Designing a nanobody against an Algoriphagus SmpA/OmlA family protein

The target was a SmpA/OmlA family protein from Algoriphagus, possibly a single domain of it: MKIRYIVLILVILGVGWFQYDQYQPNRNRENAEKVRLGMTSKEVLHFMGQPDKKSNLFASRVDADTTYQYRAPFASSDGIYISFDKQGRVIHIANE

The starting nanobody, numbered sequentially along its chain, was: EVQLVESGGGVVQPGGSLRLSCAASGSISSNNSMAWYRQAPGKQRELVALIDDNGNSYSADSVKGRFTISRVNAKDTVYLQMNSLRPEDTALYYCYMVQFPRKEFLSYWGQGTLVTVSS

The predicted pose of the binder on its target:
Amino acid sequence: MKIRYIVLILVILGVGWFQYDQYQPNRNRENAEKVRLGMTSKEVLHFMGQPDKKSNLFASRVDADTTYQYRAPFASSDGIYISFDKQGRVIHIANE
Amino acid sequence: EVQLVESGGGVVQPGGSLRLSCAASGSISSNNSMAWYRQAPGKQRELVALIDDNGNSYSADSVKGRFTISRVNAKDTVYLQMNSLRPEDTALYYCYMVQFPRKEFLSYWGQGTLVTVSS
């Protein structure tokens, strides 16, 4: 089998994989534009779906604040973070 | 470290108005949200209003149309204009800030300012 056909096949598979891999992050960015302050966690899950990570990064344990992390598109700086208070209301949206 | 200092609380008659102020100082990132919470005796602390650094805001249904949150952009100061006050608005009002410097969730509470609505 000629090496140039193998290389071409690998490039096509790589491009296809990249497009597939970026579909959800692009959706996450678009959906995050619909999230507003004061929304409940149920409403956020309706727009965003399940987060990639749920964490209480460096938050006070007494307040039990929760942050949903979603994967952002390629070459975005950090990601999409939606933070909730202890009553489950959106208090902060970090969307580069 | 961030410090939050509330002011503007006091005693007012029903139907009256008050304006609460909260000044933030310290290591404040540009991407933050500020809020007002209140706690009446024997009740759980509840969200009253919140505002982000872009001016998007939210107010609880119990105060919608009566209370307005605002902030002075570069001064890290938030205000709560409280109109048409009712006895059930009597509570200790707390300023709250959350920020995400370097992907770290950091939250801060003020010491509170008392609002009493009574005849």

All structures and binding outcomes described here were computed, not measured.

The first mutation, L50I in the binder's CDR2, raised predicted binding. Both side chains packed against the target's L37 and I91, so isoleucine's branching may simply have fitted this hydrophobic patch better. Hydrogen bonds elsewhere also rearranged. This variant became the parent sequence.

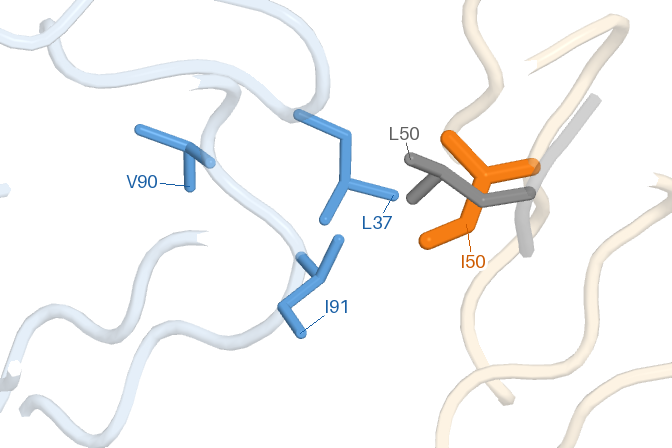
L50I near target L37, V90 and I91, with the old side chain gray, the new one orange and target residues blue. The close-ups each come from a single predicted structure, whose polar contacts are dashed; the text goes by what most predictions agree on, which may be fewer bonds.

The verdict on V98I, in CDR3, was essentially unchanged predicted binding. Valine lay against target I91 and isoleucine also reached H92, but the binder's F100 lost H92 as neighboring contacts reshuffled, perhaps cancelling any gain. The parent sequence stayed.

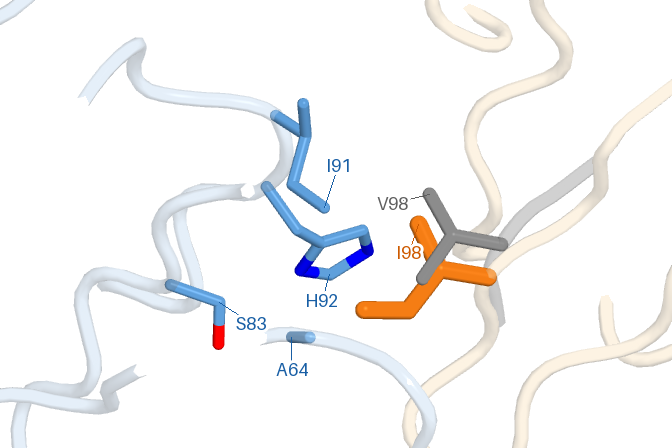
V98I near target S83, I91 and H92.

The N31A variant, altered in CDR1, was predicted to bind worse and was dropped. Asparagine had hydrogen-bonded to target H92 through its backbone, whereas alanine made no lasting contact. Alanine has the same backbone atoms, so the asparagine side chain probably helped position the loop.

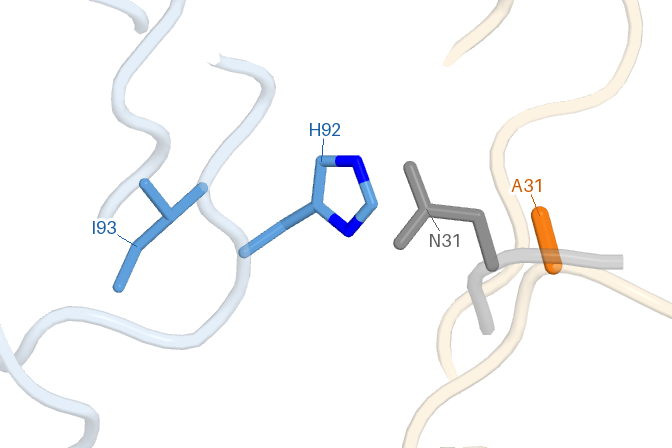
N31A near target H92 and I93.

N56F (CDR2) with F105Y (CDR3) lowered predicted binding, and neither was kept. Binder position 56 only grazed target L37 either way. At 105, tyrosine retained target S83 but exchanged L57 and I91 for V62 and H92. Either mutation could have been responsible.

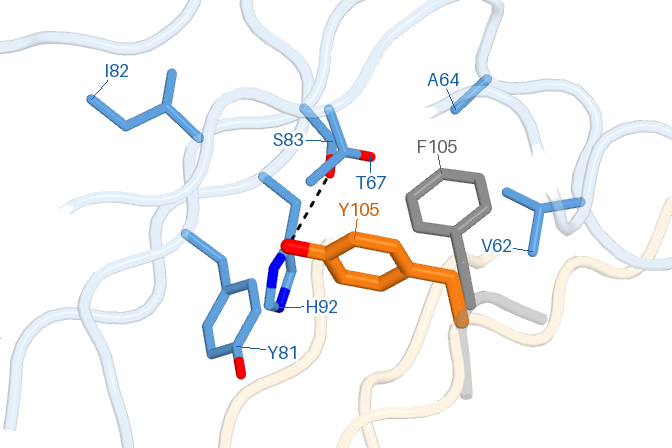
F105Y near target V62, S83 and H92.

For N31Y, D52S and Y58F together, the verdict was sharply reduced predicted binding, and they were discarded. No reliable pose emerged, so only the old contacts could be read: binder N31 had bonded to target H92, and in CDR2, D52 had touched target L37 while Y58 covered L37 and G38 and hydrogen-bonded to R89.

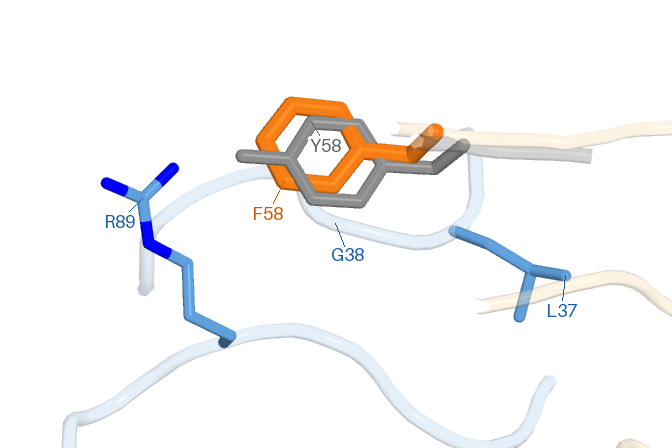
Y58F near target L37, G38 and R89.

The variant carrying S33G, Y58L and K103V was predicted to bind far worse, could not be placed with confidence and was set aside. It removed polar groups at scattered sites: S33 in CDR1 had bonded to the target's I91 backbone, Y58 to target R89, and K103 in CDR3 had formed a salt bridge with target D78.

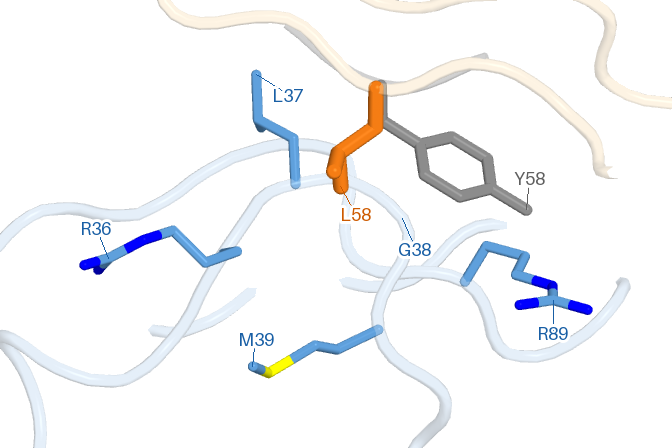
Y58L, laid onto the parent's pose, near target L37, G38 and R89.

Here K103H kept predicted binding steady. Histidine replaced the salt bridge to target D78 with a hydrogen bond and added packing on target Y81, suggesting that a full positive charge was not essential. The parent sequence kept its lysine.

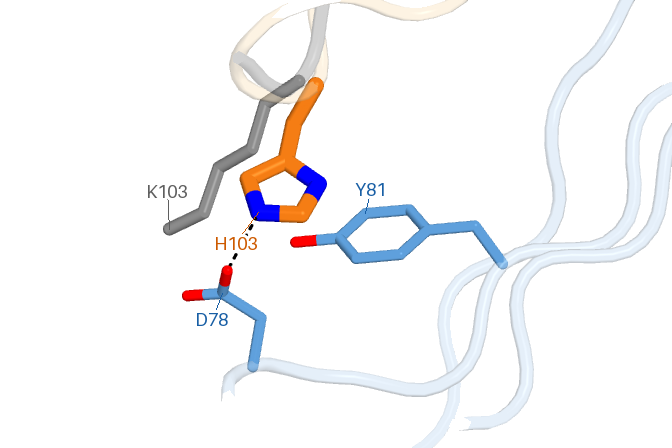
K103H near target D78 and Y81.

The verdict on Y58E was greatly reduced predicted binding, with no trustworthy pose, so tyrosine stayed. Glutamate might in principle have paired with target R89, but it probably made a poor, charged replacement for a ring lying over target L37 and G38.

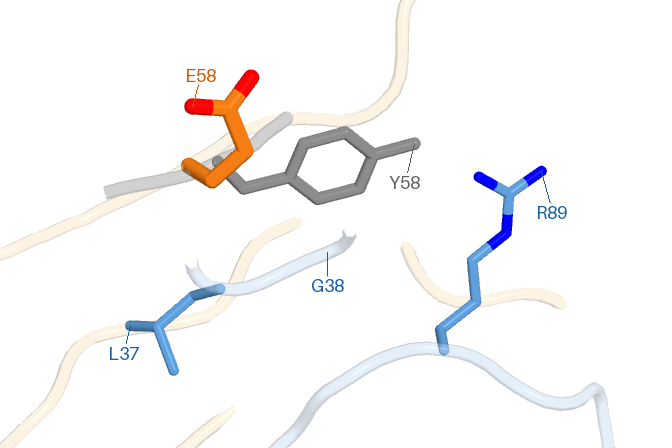
Y58E near target L37, G38 and R89.

The S33N and F105Y variant was predicted to bind better and became the parent sequence. Asparagine preserved the hydrogen bond to the target's I91 backbone. Tyrosine kept target L57 and S83, traded I91 for T67 and H92, and hydrogen-bonded to H92. F105Y had fared worse alongside N56F, so its partner mutation evidently mattered.

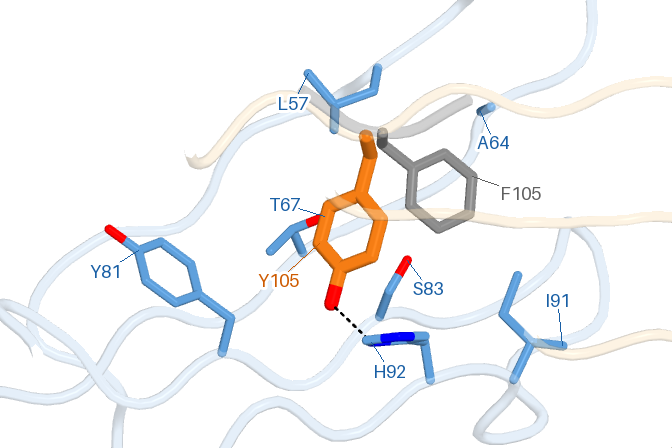
F105Y near target L57, T67, S83 and H92.

In CDR3, E104L with S107G lowered predicted binding and was not kept. Binder position 104 had no stable contact before or after, and 107 only brushed the target around R61. The losses lay elsewhere, with binder N31 and V98 leaving target H92 and F100 leaving target Y81. Glycine may have loosened the loop.

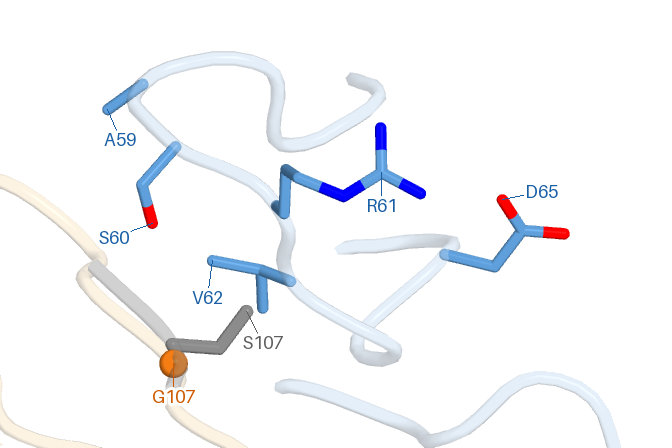
S107G near target R61 and V62.

N33T with Y58L brought a steep fall in predicted binding and no dependable pose, so the parent sequence stood. The replaced residues had held the target's I91 backbone and its L37 and G38, respectively. Both variants containing Y58L had now fared badly, although neither isolated it.

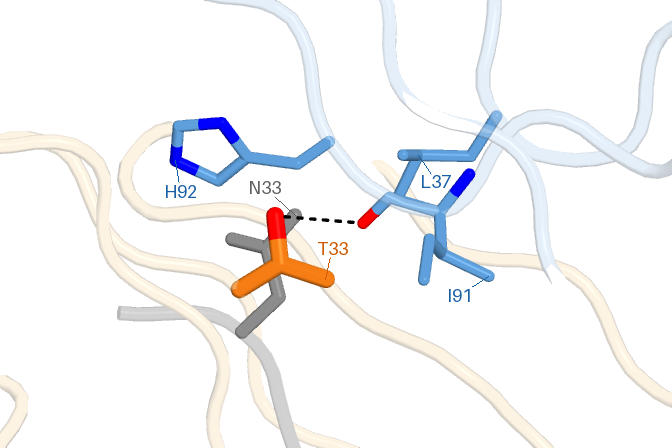
N33T near target L37, I91 and H92.

The variant combining I50L, Y105F and S107G was predicted to bind much worse and was discarded. Leucine still met target L37 and I91, and glycine hardly touched the target. Phenylalanine, lacking the hydroxyl, lost the bond to target H92 and moved toward F58, A64 and I91. Undoing two earlier mutations plausibly added to the cost.

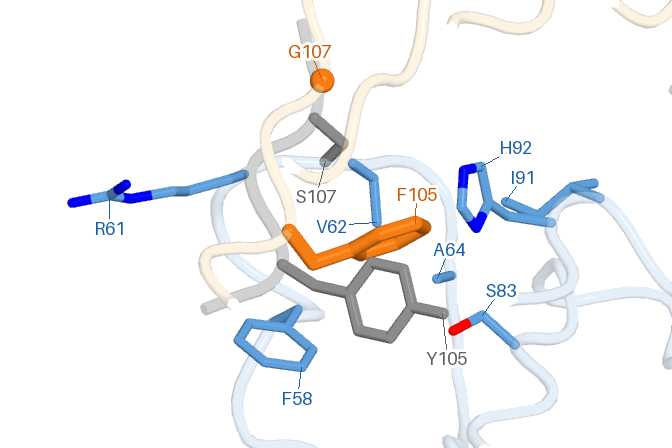
Y105F and S107G near target F58, V62, S83 and H92.

Y58N with Y105L held predicted binding about level, and the parent sequence was retained. The pose shifted: asparagine hydrogen-bonded to the target's L37 backbone, and leucine packed against target F58, V62 and H92. Neither tyrosine was indispensable, then, provided the binder could settle differently.

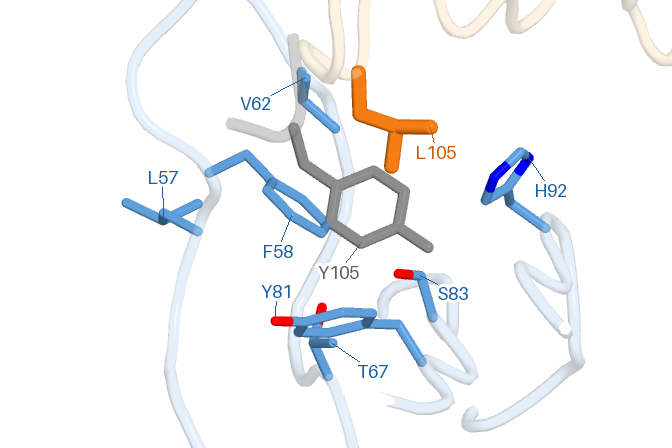
Y105L near target F58, V62 and H92.

The verdict on Y58F with Y108L (CDR3) was reduced predicted binding, and both were dropped. Phenylalanine kept target L37 and G38 and also packed on R89, while leucine lost a faint contact with target R61. Farther away, binder N31 lost target H92 and Y105 lost target T67. The local changes did not clearly explain the decline.

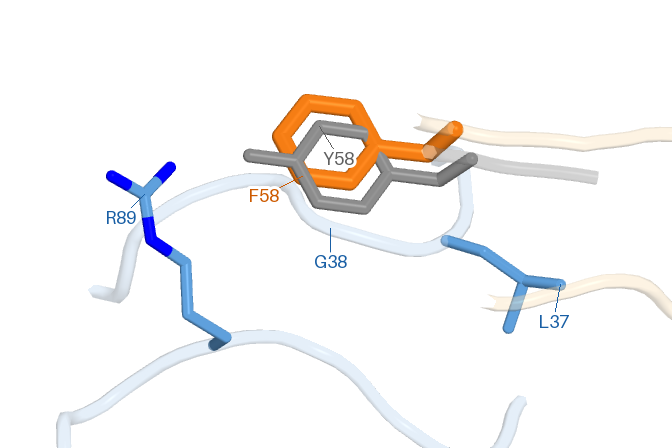
Y58F near target L37, G38 and R89.

The P101V, E104L and L106V variant, all in CDR3, was predicted to bind better and became the parent sequence. Position 101 stayed off the target, while 104 and 106 newly skimmed target L57 and A59. However, binder Y105 gained a hydrogen bond to target S83, and S107 and framework W109 gained bonds to target D63. The mutations may jointly have reshaped the loop to its neighbors' benefit.

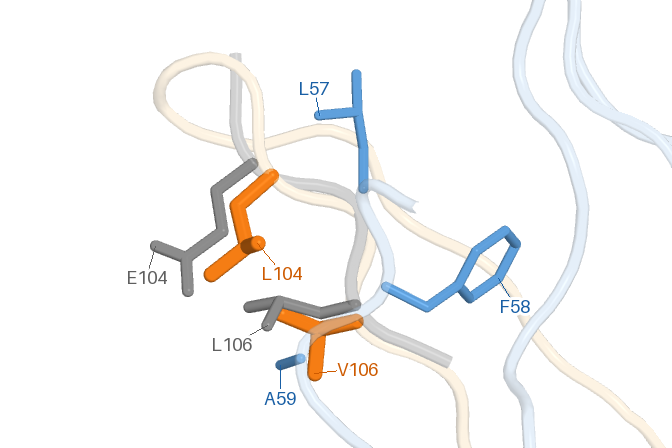
E104L and L106V near target L57, F58 and A59.

Here L104P with Y105F cut predicted binding heavily and was not carried forward. Proline lost the light touch on target L57. Tyrosine had bonded backbone to backbone with target L57 and A59, and also hydrogen-bonded to S83 and H92, whereas phenylalanine merely packed on Y81 and H92. Proline may have distorted the backbone pairing, compounding the loss of the hydroxyl.

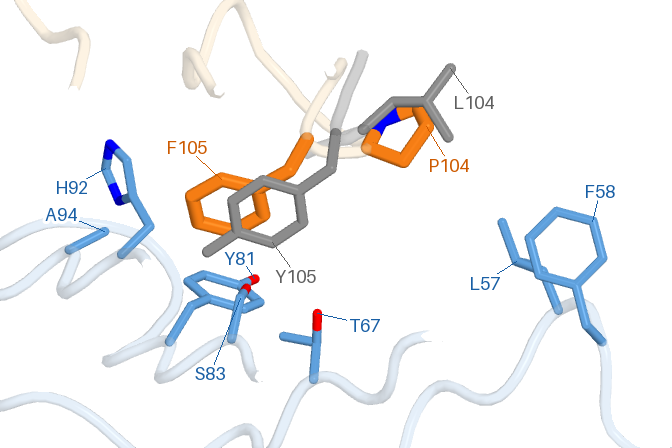
Y105F and L104P near target L57, Y81, S83 and H92.

The verdict on N31T with I50R was far weaker predicted binding, without a credible pose, and the parent sequence stayed. Threonine may have disturbed the binder's backbone bond to target H92, and arginine brought a long, charged side chain to the hydrophobic patch at target L37 and I91.

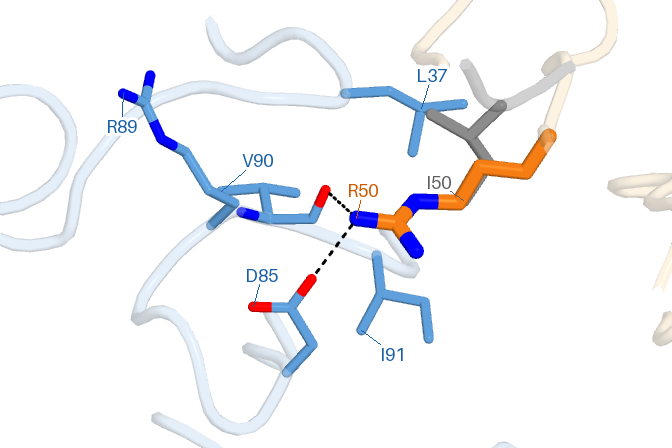
I50R near target L37, R89 and I91.

The I50F variant was predicted to bind far worse, gave no convincing pose and was dropped. Phenylalanine is hydrophobic too, so its rigid ring was probably too bulky for the space isoleucine filled beside target L37 and I91.

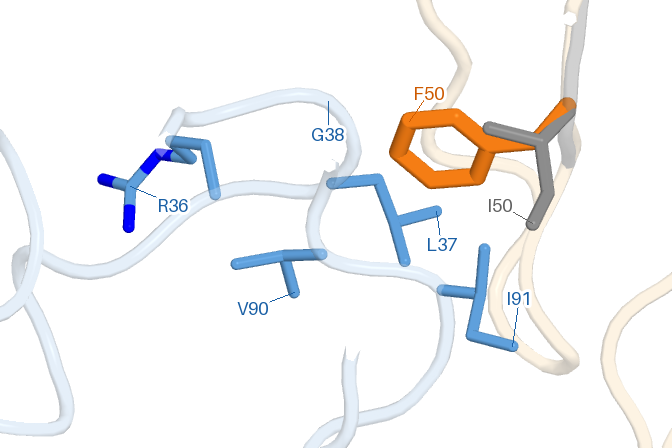
I50F, laid onto the parent's pose, near target L37, G38 and I91.

Together, D52E, Y96G and F100V lowered predicted binding drastically and were not kept. No pose could be assigned reliably. Binder D52 had rested on target L37, while in CDR3, Y96 had packed on target I91 and F100 on Y81 and A94. Removing both rings likely cost substantial packing, though the individual effects were unresolved.

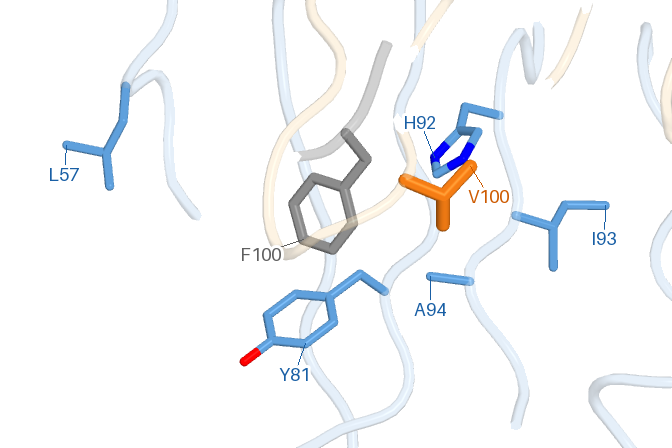
F100V near target Y81, H92 and A94.

The best design carried S33N, L50I, P101V, E104L, F105Y and L106V. It was predicted to bind far better than the starting nanobody, with moderate confidence in the modelled interface. Its sequence was: EVQLVESGGGVVQPGGSLRLSCAASGSISSNNNMAWYRQAPGKQRELVAIIDDNGNSYSADSVKGRFTISRVNAKDTVYLQMNSLRPEDTALYYCYMVQFVRKLYVSYWGQGTLVTVSS

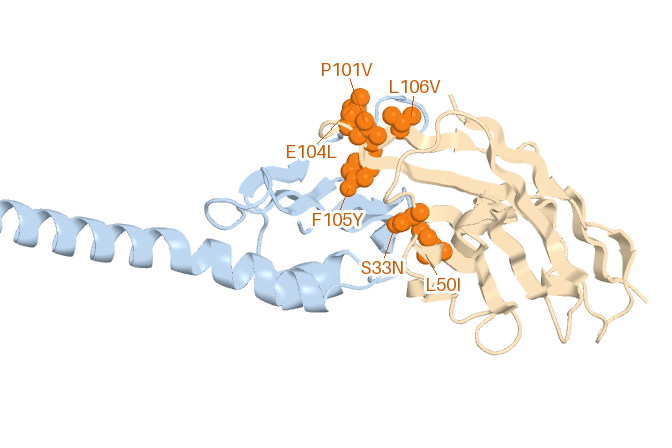
The final complex, with the target pale blue, the binder pale orange and side chains that differ from the start as orange spheres.

Overall, the predictions favored a compact hydrophobic side chain at binder position 50, against target L37 and I91, with isoleucine best among those tried. They favored tyrosine at 58, over target L37, G38 and R89, and at 105, where it could pack and hydrogen-bond around target S83 and H92, although a shifted pose tolerated asparagine and leucine there as a pair. In CDR1, they favored asparagine at 31 and 33, bonding to target H92 and the I91 backbone.

The modelled interface also rested on binder rings at 96 and 100, against target I91 and Y81, a small aliphatic residue at 98, and a hydrogen-bond donor at 103 facing target D78. Binder Y37 bonded to target D85, and S107 and W109 to D63, though none of these was changed alone. The predictions argued against a bulky ring at binder position 50, glutamate at 58 and alanine at 31. Less conclusively, because they came with other mutations, they disfavored arginine at 50, leucine at 58, proline at 104, glycine at 107 and a return to phenylalanine at 105.